A glutamate sits between a leucine and an isoleucine on a β-strand of Abitram from Polyphaga, a charged residue in greasy company. Around it lies a surface of strands, loops and short helices, approached here by a 112-residue nanobody. All structures and binding outcomes that follow come from prediction, and none has been measured.

The target sequence is MIQPDIIDSIDLNSVNAFLPVSDRYYKHKYCIKFSTKEQNLDQRVSFHTNRICMISLAENHPVMKNNKKVAKINCTIDEKINRLLNSTSGKGKRGAQKLMENSILCYIECEDGDVYPVYSCVQGKLLEINENLISNPNLLVTNPVDKGYIALVLPMLNVYESMKNSMLDADEYSKL

The starting nanobody is EVQLVESGGGLVQAGGSLRLSCVASGIISSTSPRAWYRQPPGNERDWVATITRRSTVYADSVKGRFTVSRDNAKNTLYLQMNSLEPEDTATYYCWDMYENIWGQGTLVTVSS

Predicted starting complex, target first:
Amino acid sequence: MIQPDIIDSIDLNSVNAFLPVSDRYYKHKYCIKFSTKEQNLDQRVSFHTNRICMISLAENHPVMKNNKKVAKINCTIDEKINRLLNSTSGKGKRGAQKLMENSILCYIECEDGDVYPVYSCVQGKLLEINENLISNPNLLVTNPVDKGYIALVLPMLNVYESMKNSMLDADEYSKL
Amino acid sequence: EVQLVESGGGLVQAGGSLRLSCVASGIISSTSPRAWYRQPPGNERDWVATITRRSTVYADSVKGRFTVSRDNAKNTLYLQMNSLEPEDTATYYCWDMYENIWGQGTLVTVSS
């Protein structure tokens, strides 16, 4: 078993031949949220060394587990907040919407009438909602880890490691 | 199969400029988020800059000196590097988010 500390102490140039490059710079973590219907709303947070977090649905989320058809991704959270009206062009991302762990990024509206909130899971600034989901909402089911991600979040650096360590890794998640 | 190929590396004097290119081939989406990393000799690969559909993000060490951009028609990612310092010496790699793939790298050497 390879511990993370061992990997950090090894000359990565010599070790790169043993691990795929994509796996060395990318960590999948899992955030468990509960709905009022007692369903798990499992989400994946993918931490890249480029410090951008990708938010996607995890395998046991009802939409994924039941292969639901998605009619719409609704990014209007309330009368004051529309996640599609986010701005990152300002200095220091000053115009970007601030997110807490429980901030809602969007609602998934399924064809069967069910509606699911999607949470940030990450304290930080919203970089974007995946606009591909506006025209092709079912990508979030068919391509969850690439073209069908839900959002990109720039995590808050001072809590980055504690946030990452508080979430389940893939082994812990698979045991649920 | 998709590939990323970096080019434009070389030897440059401190204070000089270089422009790196990363050409994506195959069916890789030209709007995929992409990033530049660099690996100094004997060190870990460090993040440099990221470009998404809506934004660019830079590591503090390169902010103001480096500019990431893309040409969607050519499916090419660029890194304009100005005011180069010897500490910028590294192999520069590009990365694509949708395919989660890396290029082979291009060496930049900055001499004093």

Numbering runs sequentially along each chain rather than by an antibody scheme, and every replacement is made in the binder. At the start, CDR2 lies against the target's Ile52, Leu152 and Glu131, while CDR3 reaches its His48, Met54 and the loop around Lys147. Framework residues cover the target's Val21, Tyr25, Thr49 and Asn50.

Predicted binding after Thr52→Asn is much weaker than that of the starting design. This CDR2 threonine packs against the target's Leu152, and with asparagine no reliable complex emerges. A flat, polar amide may be a poor substitute for a compact, branched side chain beside a leucine.

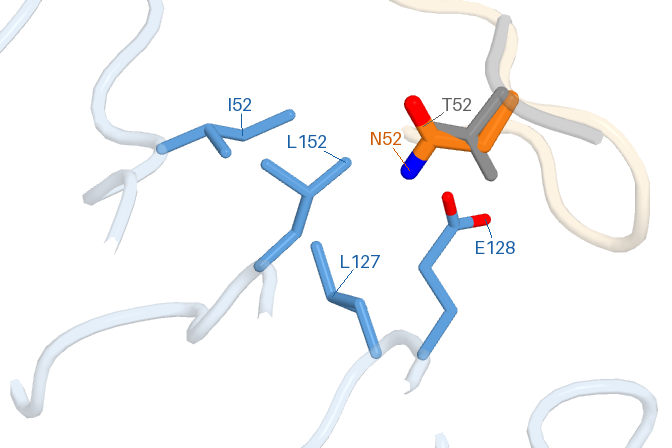
Thr52→Asn overlaid on the earlier pose near the target's Glu128 and Leu152, with the old side chain gray, the new one orange and target residues blue. Dashes in these pictures mark polar contacts in a single prediction; the text counts only contacts that most of the models share.

In simulations of the complex, the Thr52→Lys variant binds far less favorably than the starting design. Lysine puts a long, charged chain where threonine meets the target's Leu152, and the binder finds no dependable placement. Space at this position is probably limited.

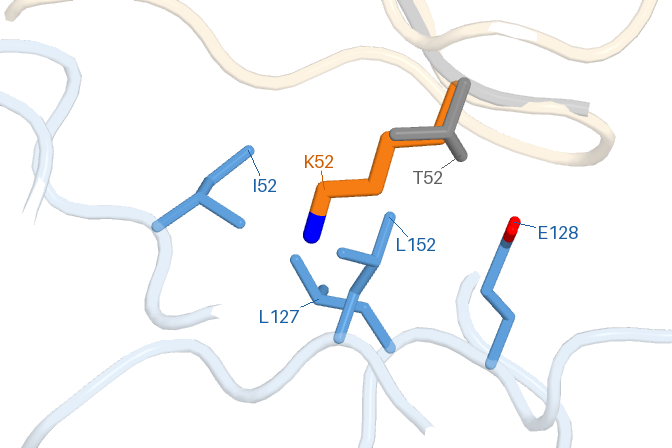
Thr52→Lys overlaid on the earlier pose near the target's Ile52, Glu128 and Leu152.

Tyr98→Glu leaves the nanobody a stronger predicted binder. The CDR3 tyrosine lies against the target's Asp146, Lys147 and Tyr149 and hydrogen-bonds to Asn132. Glutamate keeps that bond and the Lys147 contact, where its negative charge plausibly suits the lysine. Elsewhere, the binder's Arg53 gains a salt bridge to the target's Glu128, and its Trp95 meets the target's Tyr26. This variant becomes the best design so far.

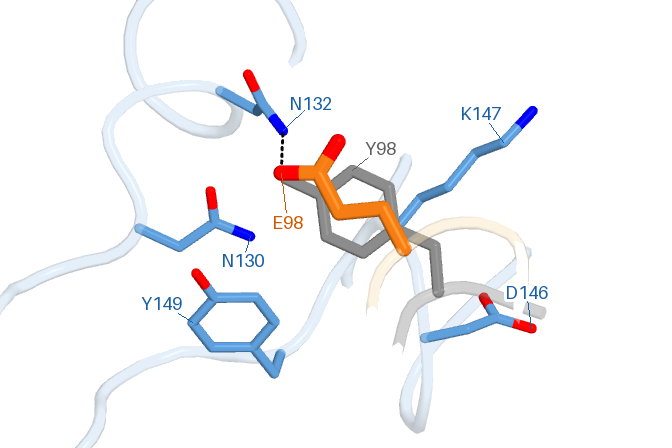
Tyr98→Glu with the target's Asn132, Asp146, Lys147 and Tyr149.

Relative to that design, Arg53→Leu + Ser55→Asn strengthens the modelled association. In CDR2, Arg53 has a salt bridge to the target's Glu128 and hydrogen bonds to Asn132 and Tyr149. Leucine gives these up, keeps a backbone bond to Glu128 and rests against Glu131. Ser55 simply leans on the target's Thr88, whereas asparagine, both donor and acceptor, bonds to Thr88, Lys93, Glu128 and the backbone of Leu127.

The binder's Thr52 and the backbone of its Arg54 now also bond to Glu128, although a few contacts lapse, including the bond from its Glu98 to the target's Asn132. The richer network may outweigh the lost salt bridge, but the two replacements cannot be credited separately. Both are carried forward.

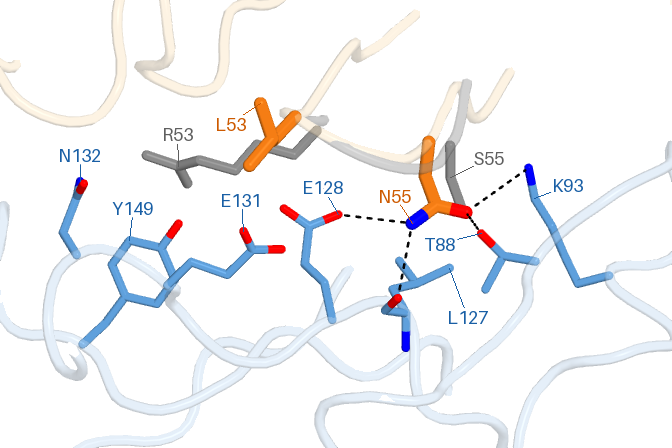
Arg53→Leu + Ser55→Asn with the target's Thr88, Lys93, Leu127, Glu128 and Glu131.

Under Glu98→Asp + Glu99→Lys, computed affinity falls steeply. In the best design so far, both CDR3 glutamates form salt bridges with the target's Lys147. The variant shortens one and reverses the charge of the other, and no convincing complex results. Lost reach and repulsion are both reasonable explanations, and this pair cannot distinguish them.

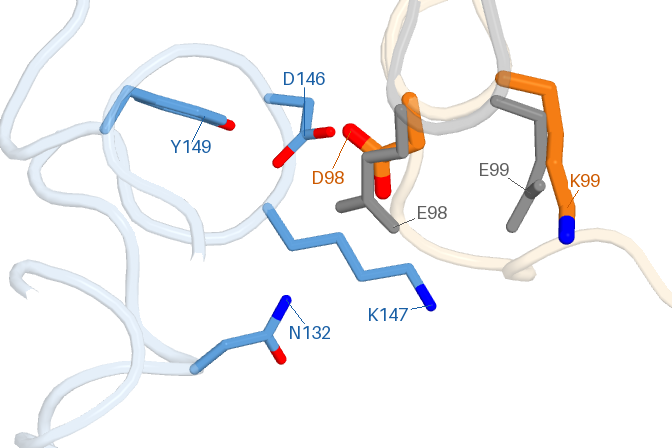
Glu98→Asp + Glu99→Lys with the target's Asp146, Lys147 and Tyr149.

Binding after Thr52→Arg + Arg54→Ile is predicted to be much weaker. Thr52 bonds to the target's Glu128 and touches Leu152, while Arg54 lies along Glu128 and pairs with Glu131. The variant has no settled binding mode. Arginine may crowd position 52 and isoleucine cannot form a salt bridge, so either could be responsible.

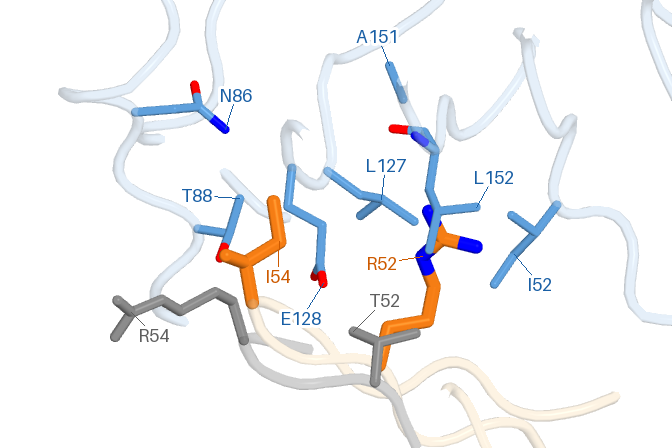
Thr52→Arg + Arg54→Ile overlaid on the earlier pose near the target's Thr88, Glu128 and Leu152.

In simulations, Thr52→Asn, now made in the design carrying Leu53, Asn55 and Glu98, binds far less favorably than that design. Threonine here serves both Glu128 and Leu152 of the target. Asparagine can also donate a hydrogen bond, yet again yields no reliable complex, which suggests that shape matters along with polarity.

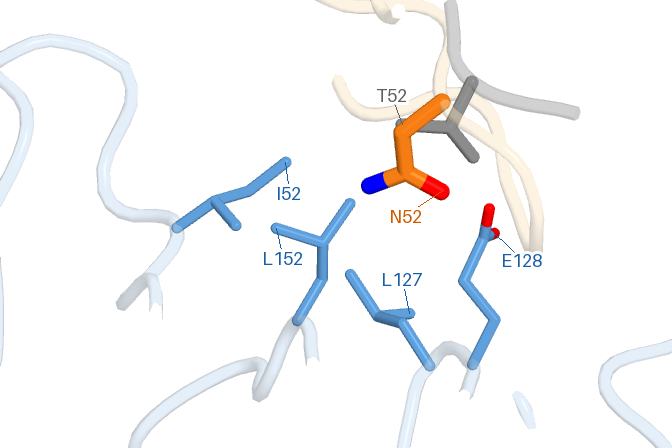
Thr52→Asn overlaid on the earlier pose near the target's Leu127, Glu128 and Leu152.

Thr31→Glu leaves the nanobody a much weaker predicted binder. The CDR1 threonine only grazes the target's Asn132, and glutamate makes no lasting contact. The binder's Arg54 also stops packing against the target's Glu128. Added negative charge near an acidic patch may be unwelcome, but these small contact changes hardly explain so large a loss.

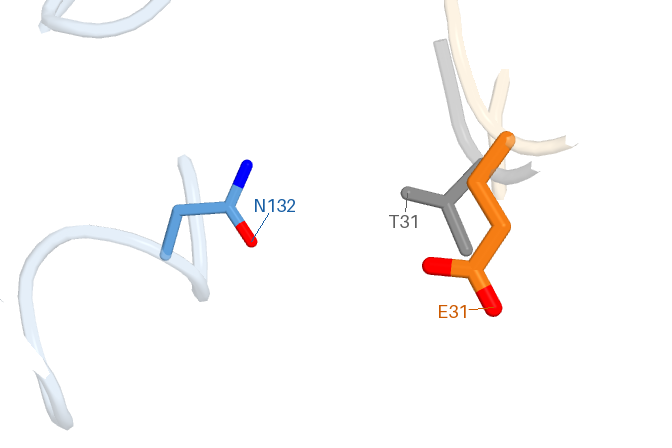
Thr31→Glu with the target's Asn132.

Relative to the best design so far, Thr52→Pro greatly weakens the modelled association, leaving the binder's placement uncertain. Proline has no hydroxyl to offer the target's Glu128, and its ring constrains the backbone. Being small and nonpolar beside Leu152 appears insufficient.

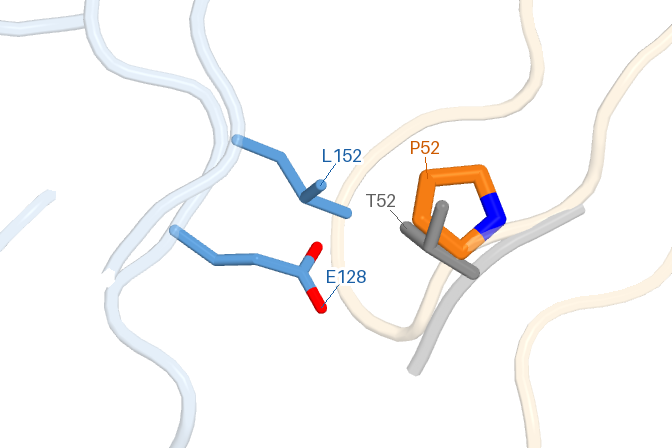
Thr52→Pro overlaid on the earlier pose near the target's Glu128 and Leu152.

Under Thr50→Val, computed affinity drops sharply. This CDR2 threonine hydrogen-bonds to the target's Asn50 and packs against its Ile52. Valine has nearly the same shape, with a methyl in place of the hydroxyl, yet gives no trustworthy complex. The comparison points to the hydroxyl as the important feature.

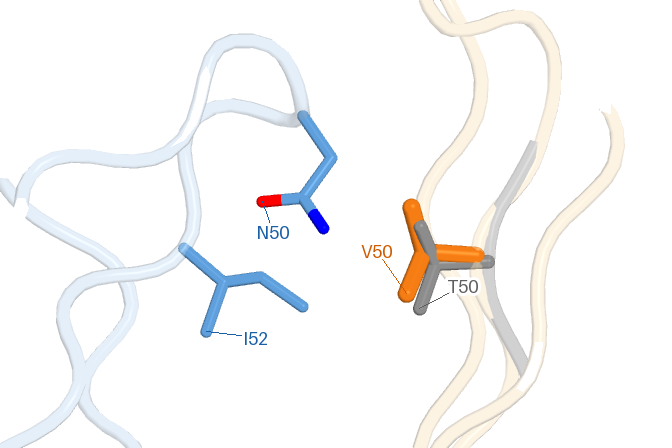
Thr50→Val overlaid on the earlier pose near the target's Asn50 and Ile52.

Predicted binding after Thr52→Asn + Thr56→Met is much weaker, again with no well-defined complex. Thr56, also in CDR2, holds the target's Lys93 through a backbone bond, which methionine could in principle keep. Since Thr52→Asn alone already causes a large loss, the variant reveals little about position 56.

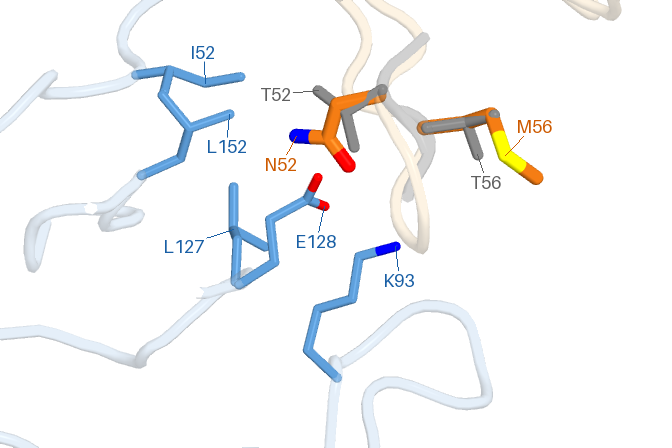
Thr52→Asn + Thr56→Met overlaid on the earlier pose near the target's Lys93, Glu128 and Leu152.

In simulations, the Asn55→Trp variant binds far less favorably than the best design so far. The asparagine links the target's Thr88, Lys93, Glu128 and the Leu127 backbone. A bulky indole with a single donor is unlikely to reproduce that network, and no dependable arrangement is found.

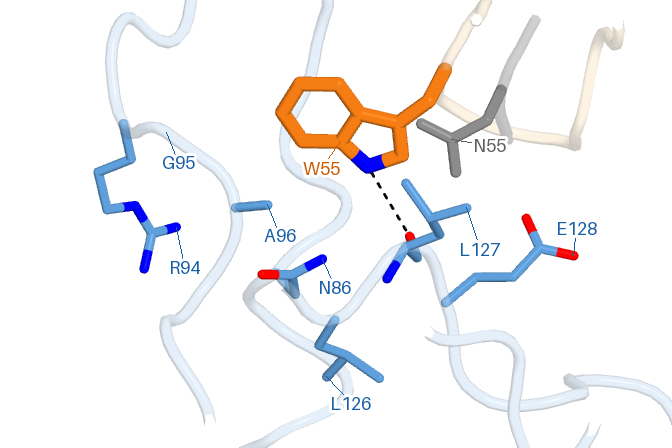
Asn55→Trp with the target's Asn86, Arg94, Leu127 and Glu128.

Val57→Leu leaves the nanobody a stronger predicted binder. Both side chains pack against the target's Ile52 from CDR2, and the longer leucine may fill this hydrophobic spot more fully. New contacts appear farther off: the binder's Thr31 bonds to the target's Asn132, its Asn100 bonds to Tyr26, and its Met97 meets His48. The replacement joins the best design so far.

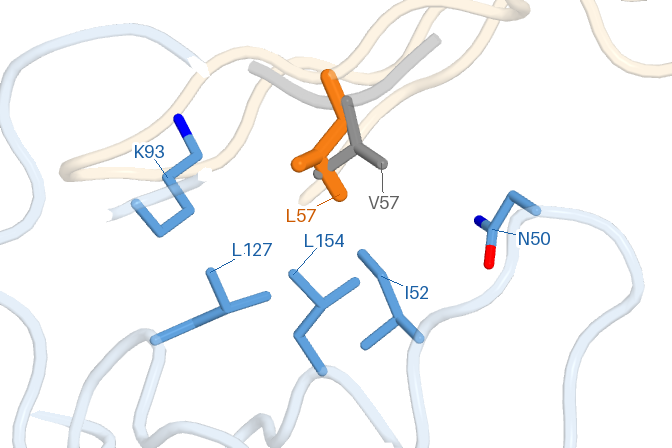
Val57→Leu with the target's Asn50, Ile52, Leu127 and Leu154.

Relative to this design, Asn55→Asp greatly weakens the modelled association. Asparagine bonds to the target's Thr88, Glu128 and the Leu127 backbone, whereas aspartate merely brushes Gly92 and Leu127. The binder's Thr52 loses both its partners and its Thr31 loses a bond, while its Pro33 and Tyr37 find new contacts. Aspartate preserves the size but trades a donor for a negative charge, which Glu128 probably repels.

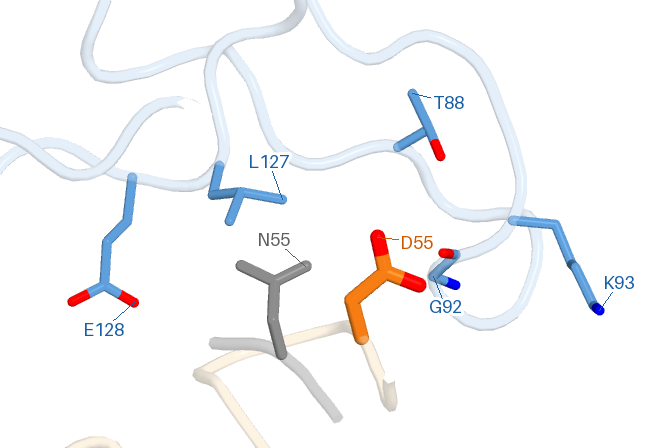
Asn55→Asp with the target's Thr88, Gly92, Leu127 and Glu128.

Under Trp95→Leu, computed affinity rises. The CDR3 tryptophan lies against the target's His48, while leucine has no persistent partner, so local contacts do not explain the gain. The backbones of the binder's Ile27 and Arg45 now bond to the target's Lys147 and Tyr25, respectively. The binder's Glu98 meets the target's Tyr149, although its Asn55 stops packing on Leu127. Removing bulk may let the surfaces settle differently, and the leucine is retained.

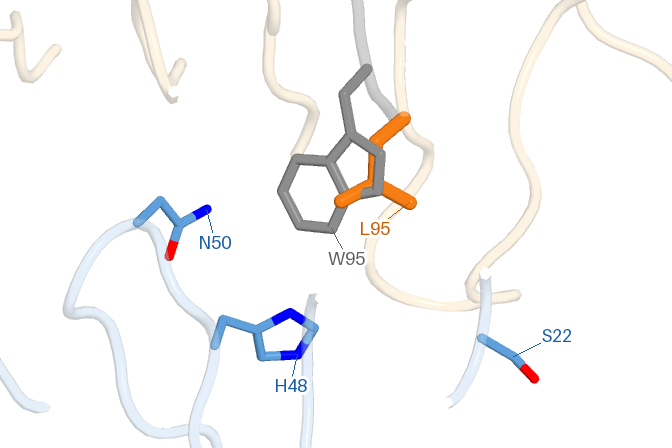
Trp95→Leu with the target's Ser22, His48 and Asn50.

Binding after Leu53→Gln is predicted to be stronger than in the best design so far. Leucine rests against the target's Glu131. Glutamine preserves the backbone bond to Glu128 and adds hydrogen bonds to Asn130 and the backbone of Glu131. An amide seems better matched than a hydrocarbon to this polar stretch, and it is kept.

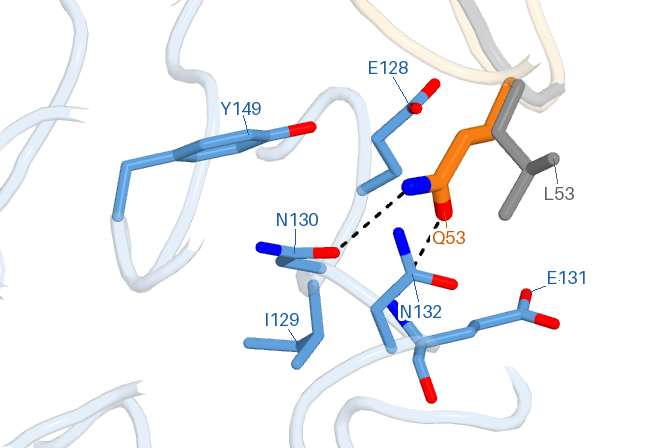
Leu53→Gln with the target's Glu128, Asn130, Glu131 and Asn132.

The best design overall carries Arg53→Gln + Ser55→Asn + Val57→Leu + Trp95→Leu + Tyr98→Glu. It is predicted to bind far better than the starting nanobody, through a confidently modelled interface.

Its sequence is EVQLVESGGGLVQAGGSLRLSCVASGIISSTSPRAWYRQPPGNERDWVATITQRNTLYADSVKGRFTVSRDNAKNTLYLQMNSLEPEDTATYYCLDMEENIWGQGTLVTVSS

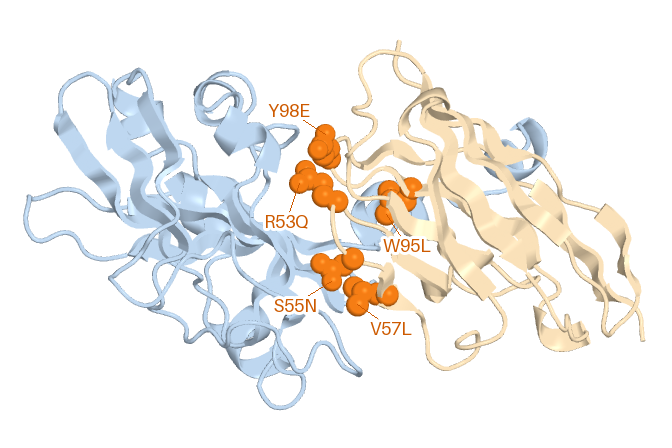
The whole final complex, with the target pale blue, the binder pale orange and side chains that differ from the start as orange spheres.

The predictions favor a binder that surrounds the target's Glu128 with hydrogen bonds from CDR2, through the side chains of Thr52 and Asn55 and the backbones of residues 53 and 54. Position 52 suits a small, branched, hydroxyl-bearing residue that can also touch the target's Leu152, and position 55 a compact, neutral amide. Glutamine at 53 serves the target's Asn130 and the Glu131 backbone, while Arg54 pairs with the Glu131 side chain. Beside the target's Ile52, the models favor leucine at binder position 57 and threonine at 50, which also bonds to the target's Asn50.

In CDR3, they favor glutamates at 98 and 99 facing the target's Lys147, and leucine over tryptophan at 95. The binder's Met97 covers the target's His48, Ile52 and Met54, and framework residues hold the region around Tyr25, though these binder positions remain untested. The predictions argue against asparagine, lysine or proline at 52, valine at 50, tryptophan or aspartate at 55, glutamate at 31, and the combination of aspartate at 98 with lysine at 99.